Interviewer: The target is a nucleotidyltransferase family protein from Brachybacterium.

Its sequence: MDAEVVTHQPTVTLQDVRAAAPRIRSVVKKHRGTGRVLVFGSVARGTTSRASDVDLLVEFESAASYFDLIAAQLELSDELGVPVDVMSLGARGRAADHARAQAVALT

The starting nanobody, numbered sequentially like the target: EVQLVESGGGLVQAGGSLRLFCAASGFTISDFDIAWLRQAPGKRREWVALIEDDGTTQYADSVKDRFTISRDNAKNTVSLQMNSLKPEDTAIYFCARLSDWYISLWGQGTQVTVSS

Predicted structure:
């Protein structure tokens, strides 16, 4: 109670992200995403604190470039009013493998 | 600690030049793709230039042939040479580290102001 009165920045939950799913998919599709989105990181685990990033795995069309990923990330951050990090669902490497292993569906 | 720090911003007249630097601490910058982005007042942040770990470069159409991204591995930096500057280039410039289709680190930004 007292700490929340001092700050005005609520913690973002998985439920909050899922409530925004139509907006998330709309932005993603604008930037050559297929519409398939997963949530990972602290929001997916339910361990968020104040100002935690929203971490999303986004499936991009084969024609997409790094520009599409960057544009989607920037627009999603603006739309949601919180930092959003986007990783391609098709990315390779240990970080991507760990993200997919912990990810949950957006809806 | 792992961070990126931008420098080299400032005030310059239209037609002039500036060189921005992106310095990496806590990691080897040449192991990563590095991008420059910018955000003008009241506008969305936009992509400017990319240098891949293999040295391949790409540029936004609006800056192509005027801006050059390059790396200096001895100094653990990536730089952005900006020539023929226009008032439209006025923005905060950020560097970002990419890890295989994922932005893994952002710099704080450096202000570039181009006066007419």
């Amino acid at each position: 109670m007292d700490a929340e009165v001092v700050t005005h920045q609520p913690t973002v939950t998985l439920q909050d992200v899922r409530a925004a799913a139509p907006r998330i998919r709309s932005v993603v599709k604008k930037h050559r995403g297929t519409g398939r989105v997963l949530v990972f990181g602290s929001v997916a685990r339910g361990t968020t604190s104040r100002a935690s990033d929203v971490d999303l795995l986004v499936e991009f069309e084969s024609a997409a470039s790094y520009f599409d990923l960057i544009a989607a990330q920037l627009e999603l951050s603006d739309e949601l009013g919180v930092p959003v990090d986007v990783m391609s669902l098709g990315a390779r490497g240990r970080a991507a493998d760990h993200a997919r292993a912990q990810a949950v569906a957006l809806t | 600690e792992v961070q990126l720090v931008e420098s080299g911003g400032g005030l310059v007249q239209a037609g002039g030049s500036l060189r921005l630097f992106c310095a990496a601490s806590g990691f080897t910058i040449s192991d990563f793709d590095i991008a420059w982005l910018r955000q003008a007042p009241g506008k969305r942040r936009e992509w400017v230039a990319l240098i891949e770990d293999d040295g391949t470069t790409q540029y936004a159409d609006s800056v192509k042939d005027r801006f050059t991204i390059s790396r200096d591995n001895a100094k653990n930096t990536v730089s952005l040479q900006m020539n023929s500057l226009k008032p439209e280039d006025t923005a905060i410039y950020f560097c970002a580290r990419l890890s295989d289709w994922y932005i893994s680190l952002w710099g704080q930004g450096t202000q570039v102001t181009v006066s007419s």

Designer: All structures and binding outcomes here are computed predictions, and none has been measured.

Interviewer: The first trial gives the nanobody isoleucine in place of Leu50 in CDR2 and phenylalanine in place of Tyr102 in CDR3. What happens to predicted affinity?

Designer: It holds about steady. Neither version has a reliably modelled binding position, so there are no contacts to compare. The starting design remains the baseline.

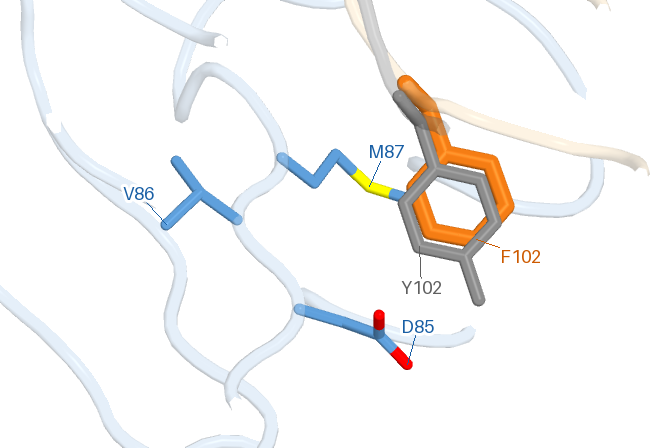
Phenylalanine in place of binder Tyr102, with target Asp85, Val86 and Met87; close-ups show old side chains in gray, new ones in orange and target residues in blue. The close-ups each come from a single predicted structure, whose polar contacts are dashed; the text counts only contacts that most of the models share.

Interviewer: With glutamate in place of Asp33 in CDR1 and isoleucine in place of Tyr102, does it bind more tightly?

Designer: No, less tightly, the prediction says. Its placement is still uncertain, and neither swap can be singled out.

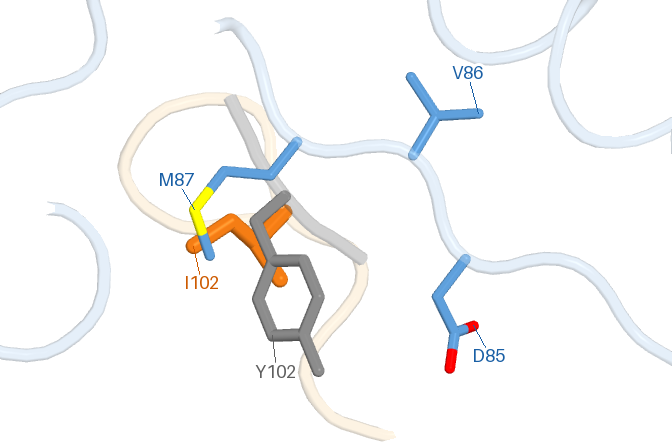
Isoleucine in place of binder Tyr102, with target Asp85, Val86 and Met87.

Interviewer: Does glycine in place of Asp33, on its own, enhance binding?

Designer: Yes, predicted binding improves, and this becomes the baseline. The nanobody now settles into a credible position, although Gly33 makes no consistent contact. Perhaps the benefit lies in removing a charged group that is costly to bury.

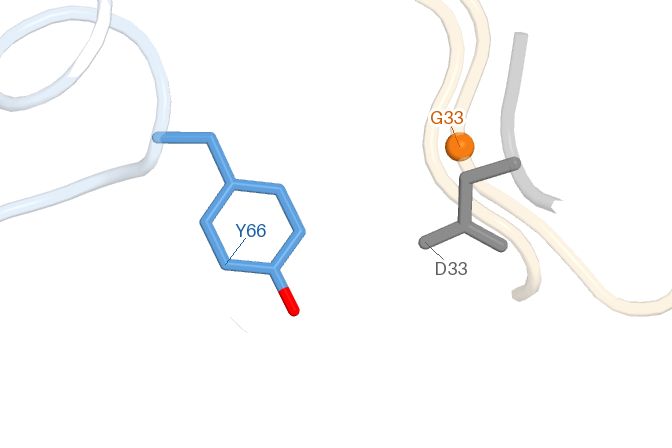
Glycine in place of binder Asp33, with target Tyr66.

Interviewer: Describe the effect of tryptophan in place of Ser99 in CDR3.

Designer: Predicted affinity falls. Serine only brushes the target's Tyr66, and with tryptophan the complex becomes uncertain again. The large ring may not fit this part of the loop.

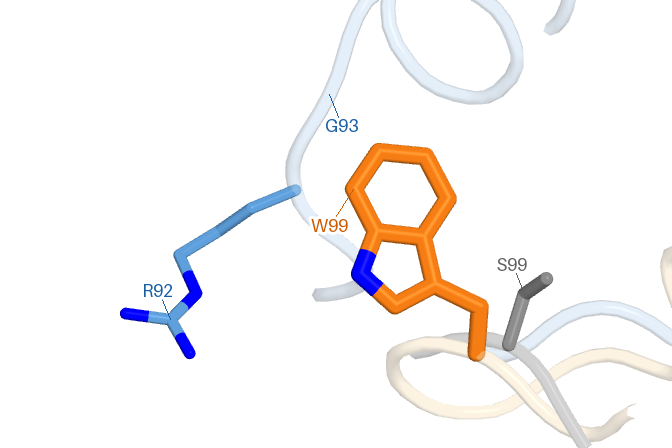
Tryptophan in place of binder Ser99, with target Arg92 and Gly93.

Interviewer: Is binding tighter with arginine in place of Asp100, also in CDR3?

Designer: No, it is predicted to be weaker. Aspartate rests against the target's Ala91 and hydrogen-bonds to the backbone of its Arg92. Arginine keeps neither contact and just grazes target Tyr66, while the binder's Trp101 loses its packing on target Phe60. A positive charge probably sits poorly near the target's own arginine.

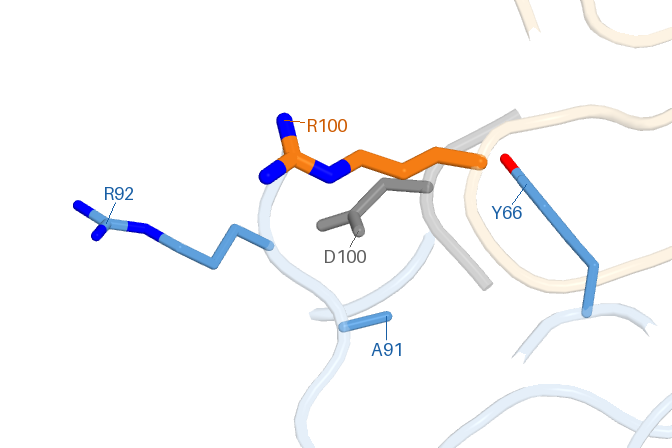
Arginine in place of binder Asp100, with target Tyr66, Ala91 and Arg92.

Interviewer: Does phenylalanine in place of Ser99 enhance binding?

Designer: No, it reduces modelled binding. Serine's light touch on target Tyr66 goes, and the ring finds no lasting partner, so it adds bulk with no apparent return.

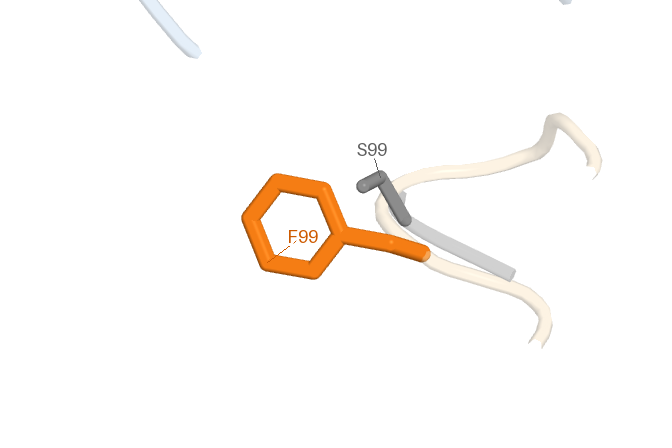
Phenylalanine in place of binder Ser99, with no target residue close enough to draw.

Interviewer: How does affinity change with valine in place of Leu50 and leucine in place of Tyr102?

Designer: It is expected to fall. In the baseline, Leu50 lies against the target's Phe67 and Tyr102 against its Met87. With both side chains smaller, the nanobody has no dependable placement. Lost packing is plausible, but I can't say which swap matters.

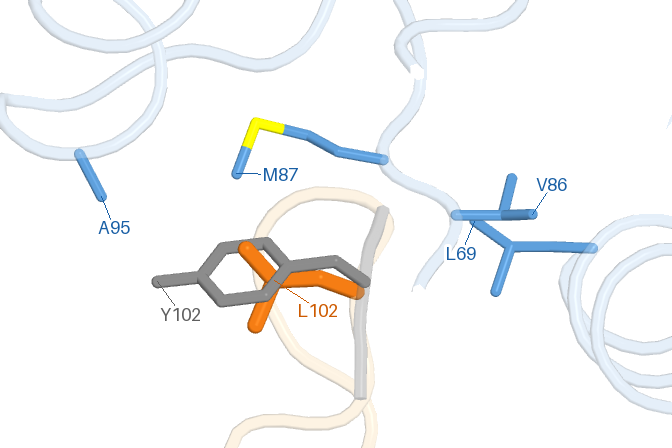
Leucine in place of binder Tyr102, with target Leu69, Val86, Met87 and Ala95.

Interviewer: Does tyrosine in place of Asp100 bind more tightly than the baseline?

Designer: No, less tightly in the prediction. Tyrosine leans on the target's Arg92, but gives up the hydrogen bond to its backbone and the contact with target Ala91. Packing alone seems a poor substitute.

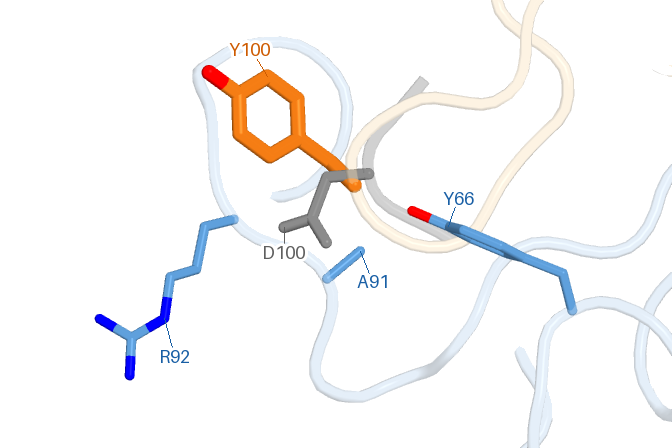
Tyrosine in place of binder Asp100, with target Tyr66, Ala91 and Arg92.

Interviewer: Does tyrosine in place of Leu98 in CDR3 enhance binding?

Designer: No, computed binding declines. Leucine nestles against both Tyr66 and Ile70 on a target helix, whereas tyrosine keeps only Tyr66. The binder's Asp100 and Trp101 gain backbone hydrogen bonds to that Tyr66, but Asp100 loses its bond to target Arg92 and Trp101 leaves target Phe60. The larger ring appears to shift the loop at a net cost.

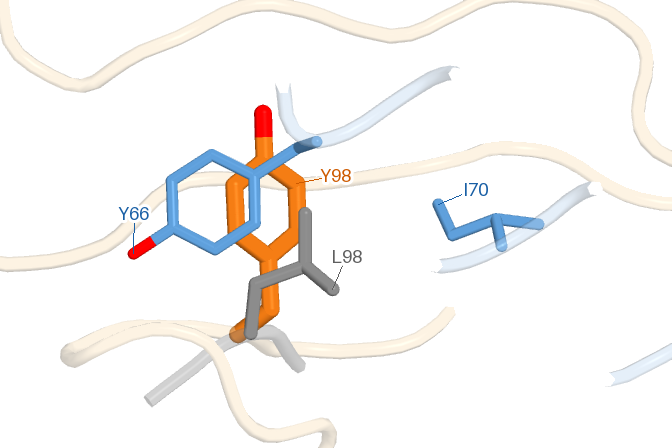
Tyrosine in place of binder Leu98, with target Tyr66 and Ile70.

Interviewer: What follows from threonine in place of Asp100 together with alanine in place of Ile103 in CDR3?

Designer: Predicted affinity falls sharply, and the complex is no longer modelled with confidence. Asp100 has its contacts with target Ala91 and Arg92 in the baseline, and Ile103 lightly meets target Leu69, Ile70, Gln73 and Val86. Removing both a charge and some hydrophobic bulk may be too much, though their shares are unclear.

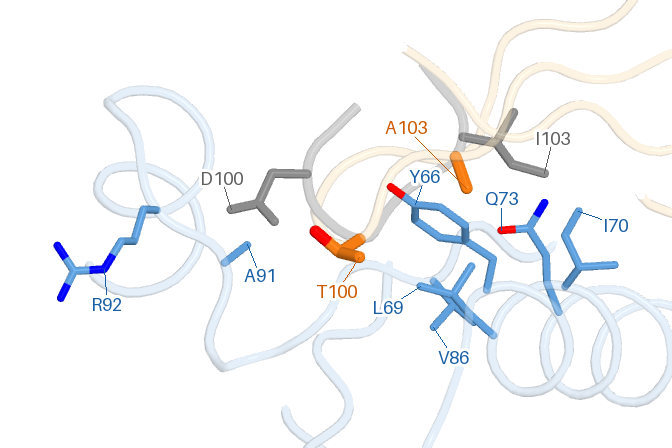
Threonine in place of binder Asp100 and alanine in place of Ile103, with target Tyr66, Leu69, Ile70, Gln73, Val86, Ala91 and Arg92.

Interviewer: Is binding tighter with alanine in place of Gly33?

Designer: Yes, it is predicted to be tighter, and Ala33 joins the baseline. Its methyl group packs against the target's Tyr66, where glycine makes no regular contact. That suggests a small nonpolar side chain suits this spot better than an acid or an empty space.

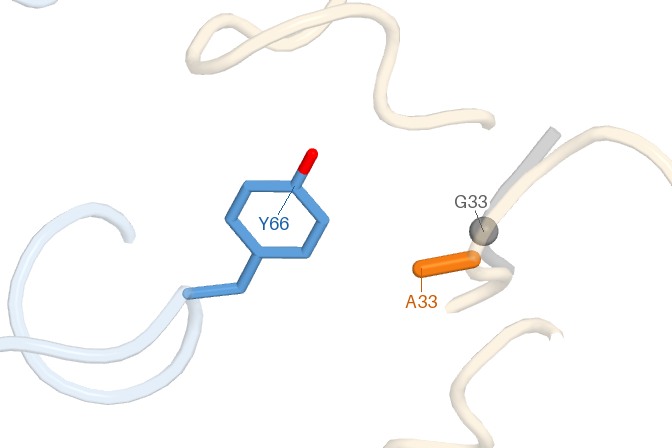
Alanine in place of binder Gly33, with target Tyr66.

Interviewer: Does isoleucine in place of Ser99 enhance binding?

Designer: No, it greatly reduces predicted binding. In this baseline serine has no persistent target contact, and isoleucine just skims target Tyr66, so contacts don't explain the drop. Given the tryptophan and phenylalanine results, the loop may need something small or polar here.

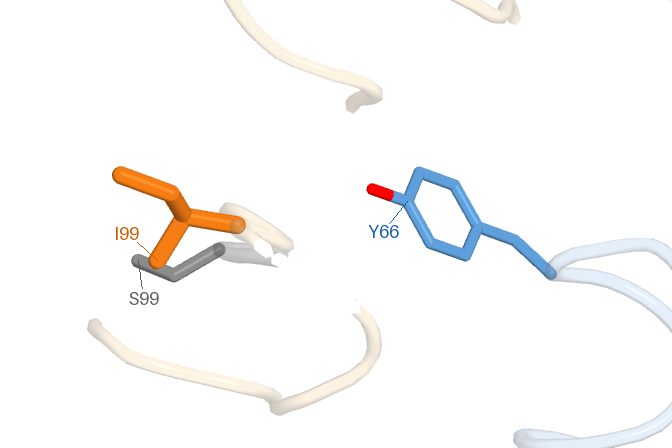
Isoleucine in place of binder Ser99, with target Tyr66.

Interviewer: Describe the change from threonine in place of Asp100, this time alone.

Designer: Modelled affinity falls. Aspartate packs against the target's Arg92 and bonds to its backbone, while threonine only grazes target Tyr66, Ala91 and Arg92. Its hydroxyl apparently can't stand in for the carboxylate.

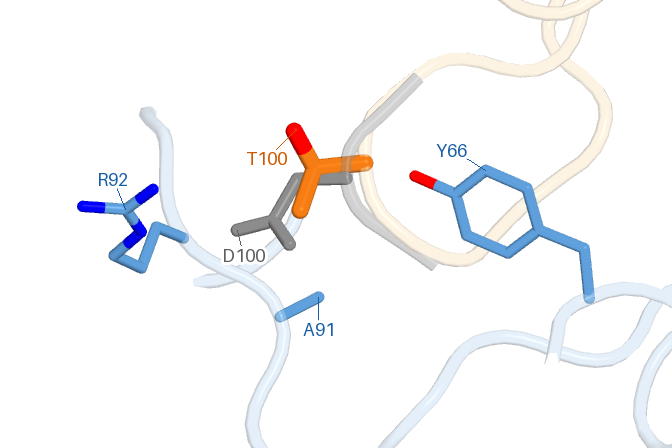
Threonine in place of binder Asp100, with target Tyr66, Ala91 and Arg92.

Interviewer: Does tyrosine in place of Glu52 in CDR2 bind more tightly?

Designer: Yes, more tightly by prediction, so the baseline takes Tyr52. Glutamate has no stable partner on the target. Tyrosine packs against target Tyr66 and hydrogen-bonds to its backbone, and the binder's Ser99 gains a backbone hydrogen bond to the same residue. A ring with a polar tip seems well suited to serving both roles.

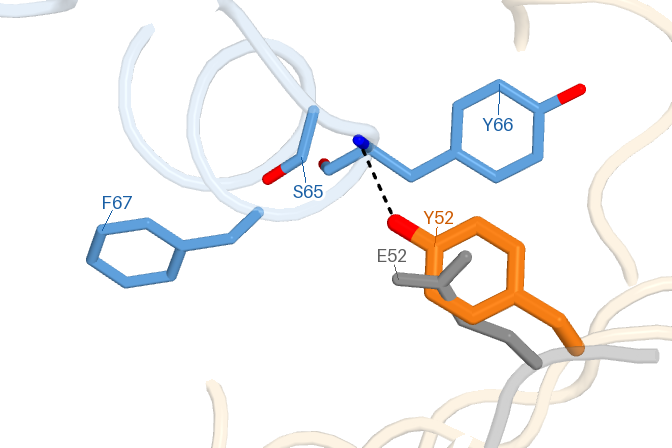
Tyrosine in place of binder Glu52, with target Ser65, Tyr66 and Phe67.

Interviewer: Does leucine in place of Asp100 enhance binding?

Designer: No, predicted binding is much weaker. Leucine resembles aspartate in shape, but its side chain cannot hydrogen-bond. The hold on target Arg92 gives way to glancing contacts with target Tyr66, Ala91, Arg92 and Gly93, and the binder's Ser99 loses its bond to Tyr66. Every replacement here points to the carboxylate as the useful feature.

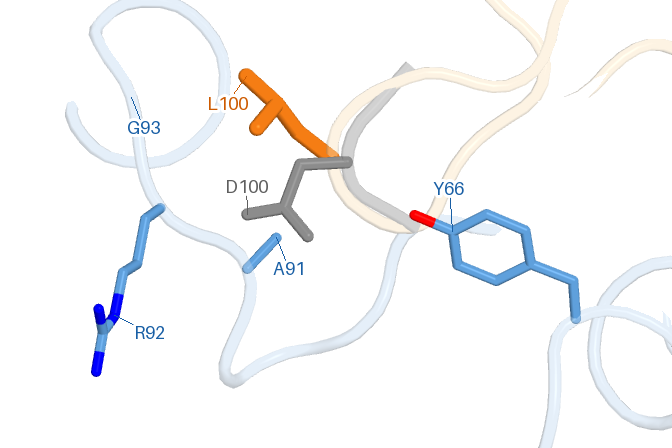
Leucine in place of binder Asp100, with target Tyr66, Ala91, Arg92 and Gly93.

Interviewer: What happens with asparagine in place of Leu50 and glutamate in place of Gln58, both in CDR2?

Designer: Predicted affinity rises, and both swaps are kept. Leu50 packs on target Tyr66 in the baseline, whereas asparagine only brushes target Tyr66, Phe67 and Ile70. Position 58 goes from faint contact with target Ser65 and Phe67 to a hydrogen bond with Ser65, and the binder's Asp100 gains a salt bridge to target Arg92. These polar links may outweigh the lost packing, but neither swap can be credited alone.

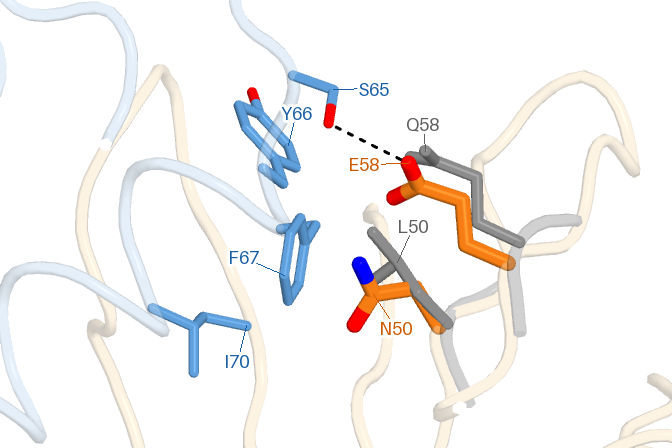
Asparagine in place of binder Leu50 and glutamate in place of Gln58, with target Ser65, Tyr66, Phe67 and Ile70.

Interviewer: Which design is best overall?

Designer: That last one, carrying Ala33, Asn50, Tyr52 and Glu58. It is predicted to bind far better than the start, with a confidently modelled interface.

Its sequence: EVQLVESGGGLVQAGGSLRLFCAASGFTISDFAIAWLRQAPGKRREWVANIYDDGTTEYADSVKDRFTISRDNAKNTVSLQMNSLKPEDTAIYFCARLSDWYISLWGQGTQVTVSS

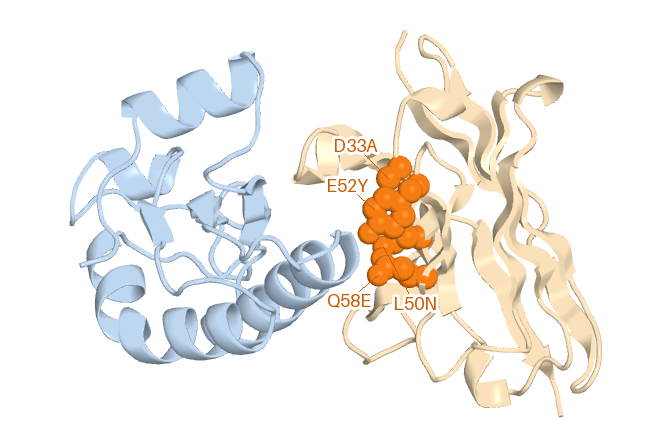
The whole final complex, with the target in pale blue, the binder in pale orange and side chains that differ from the start as orange spheres.

Interviewer: What does this target want from a binder?

Designer: The predictions favor surrounding its Tyr66 with a small nonpolar residue at binder position 33, tyrosine at 52 and leucine at 98, which also reaches target Ile70. They favor aspartate at 100 for target Arg92 and, as a pair, asparagine at 50 with glutamate at 58, the latter bonding to target Ser65.

The binder's Trp101 looks like an anchor, though no trial replaces it. It packs against target Phe60, Ala64, Ser65, Tyr66, Leu69 and Ser88, with backbone hydrogen bonds to Tyr66 and Ser88. Beside it, binder Tyr102 covers target Met87. The framework, also untested, adds Trp47 against target Phe67 and Ile70, Leu37 and Arg45 against target Leu74, and a salt bridge from Arg44 to target Asp78.

In the binder, the predictions argue against an acid at 33, tyrosine at 98, bulky hydrophobic replacements for Ser99, and giving up the negative charge at 100.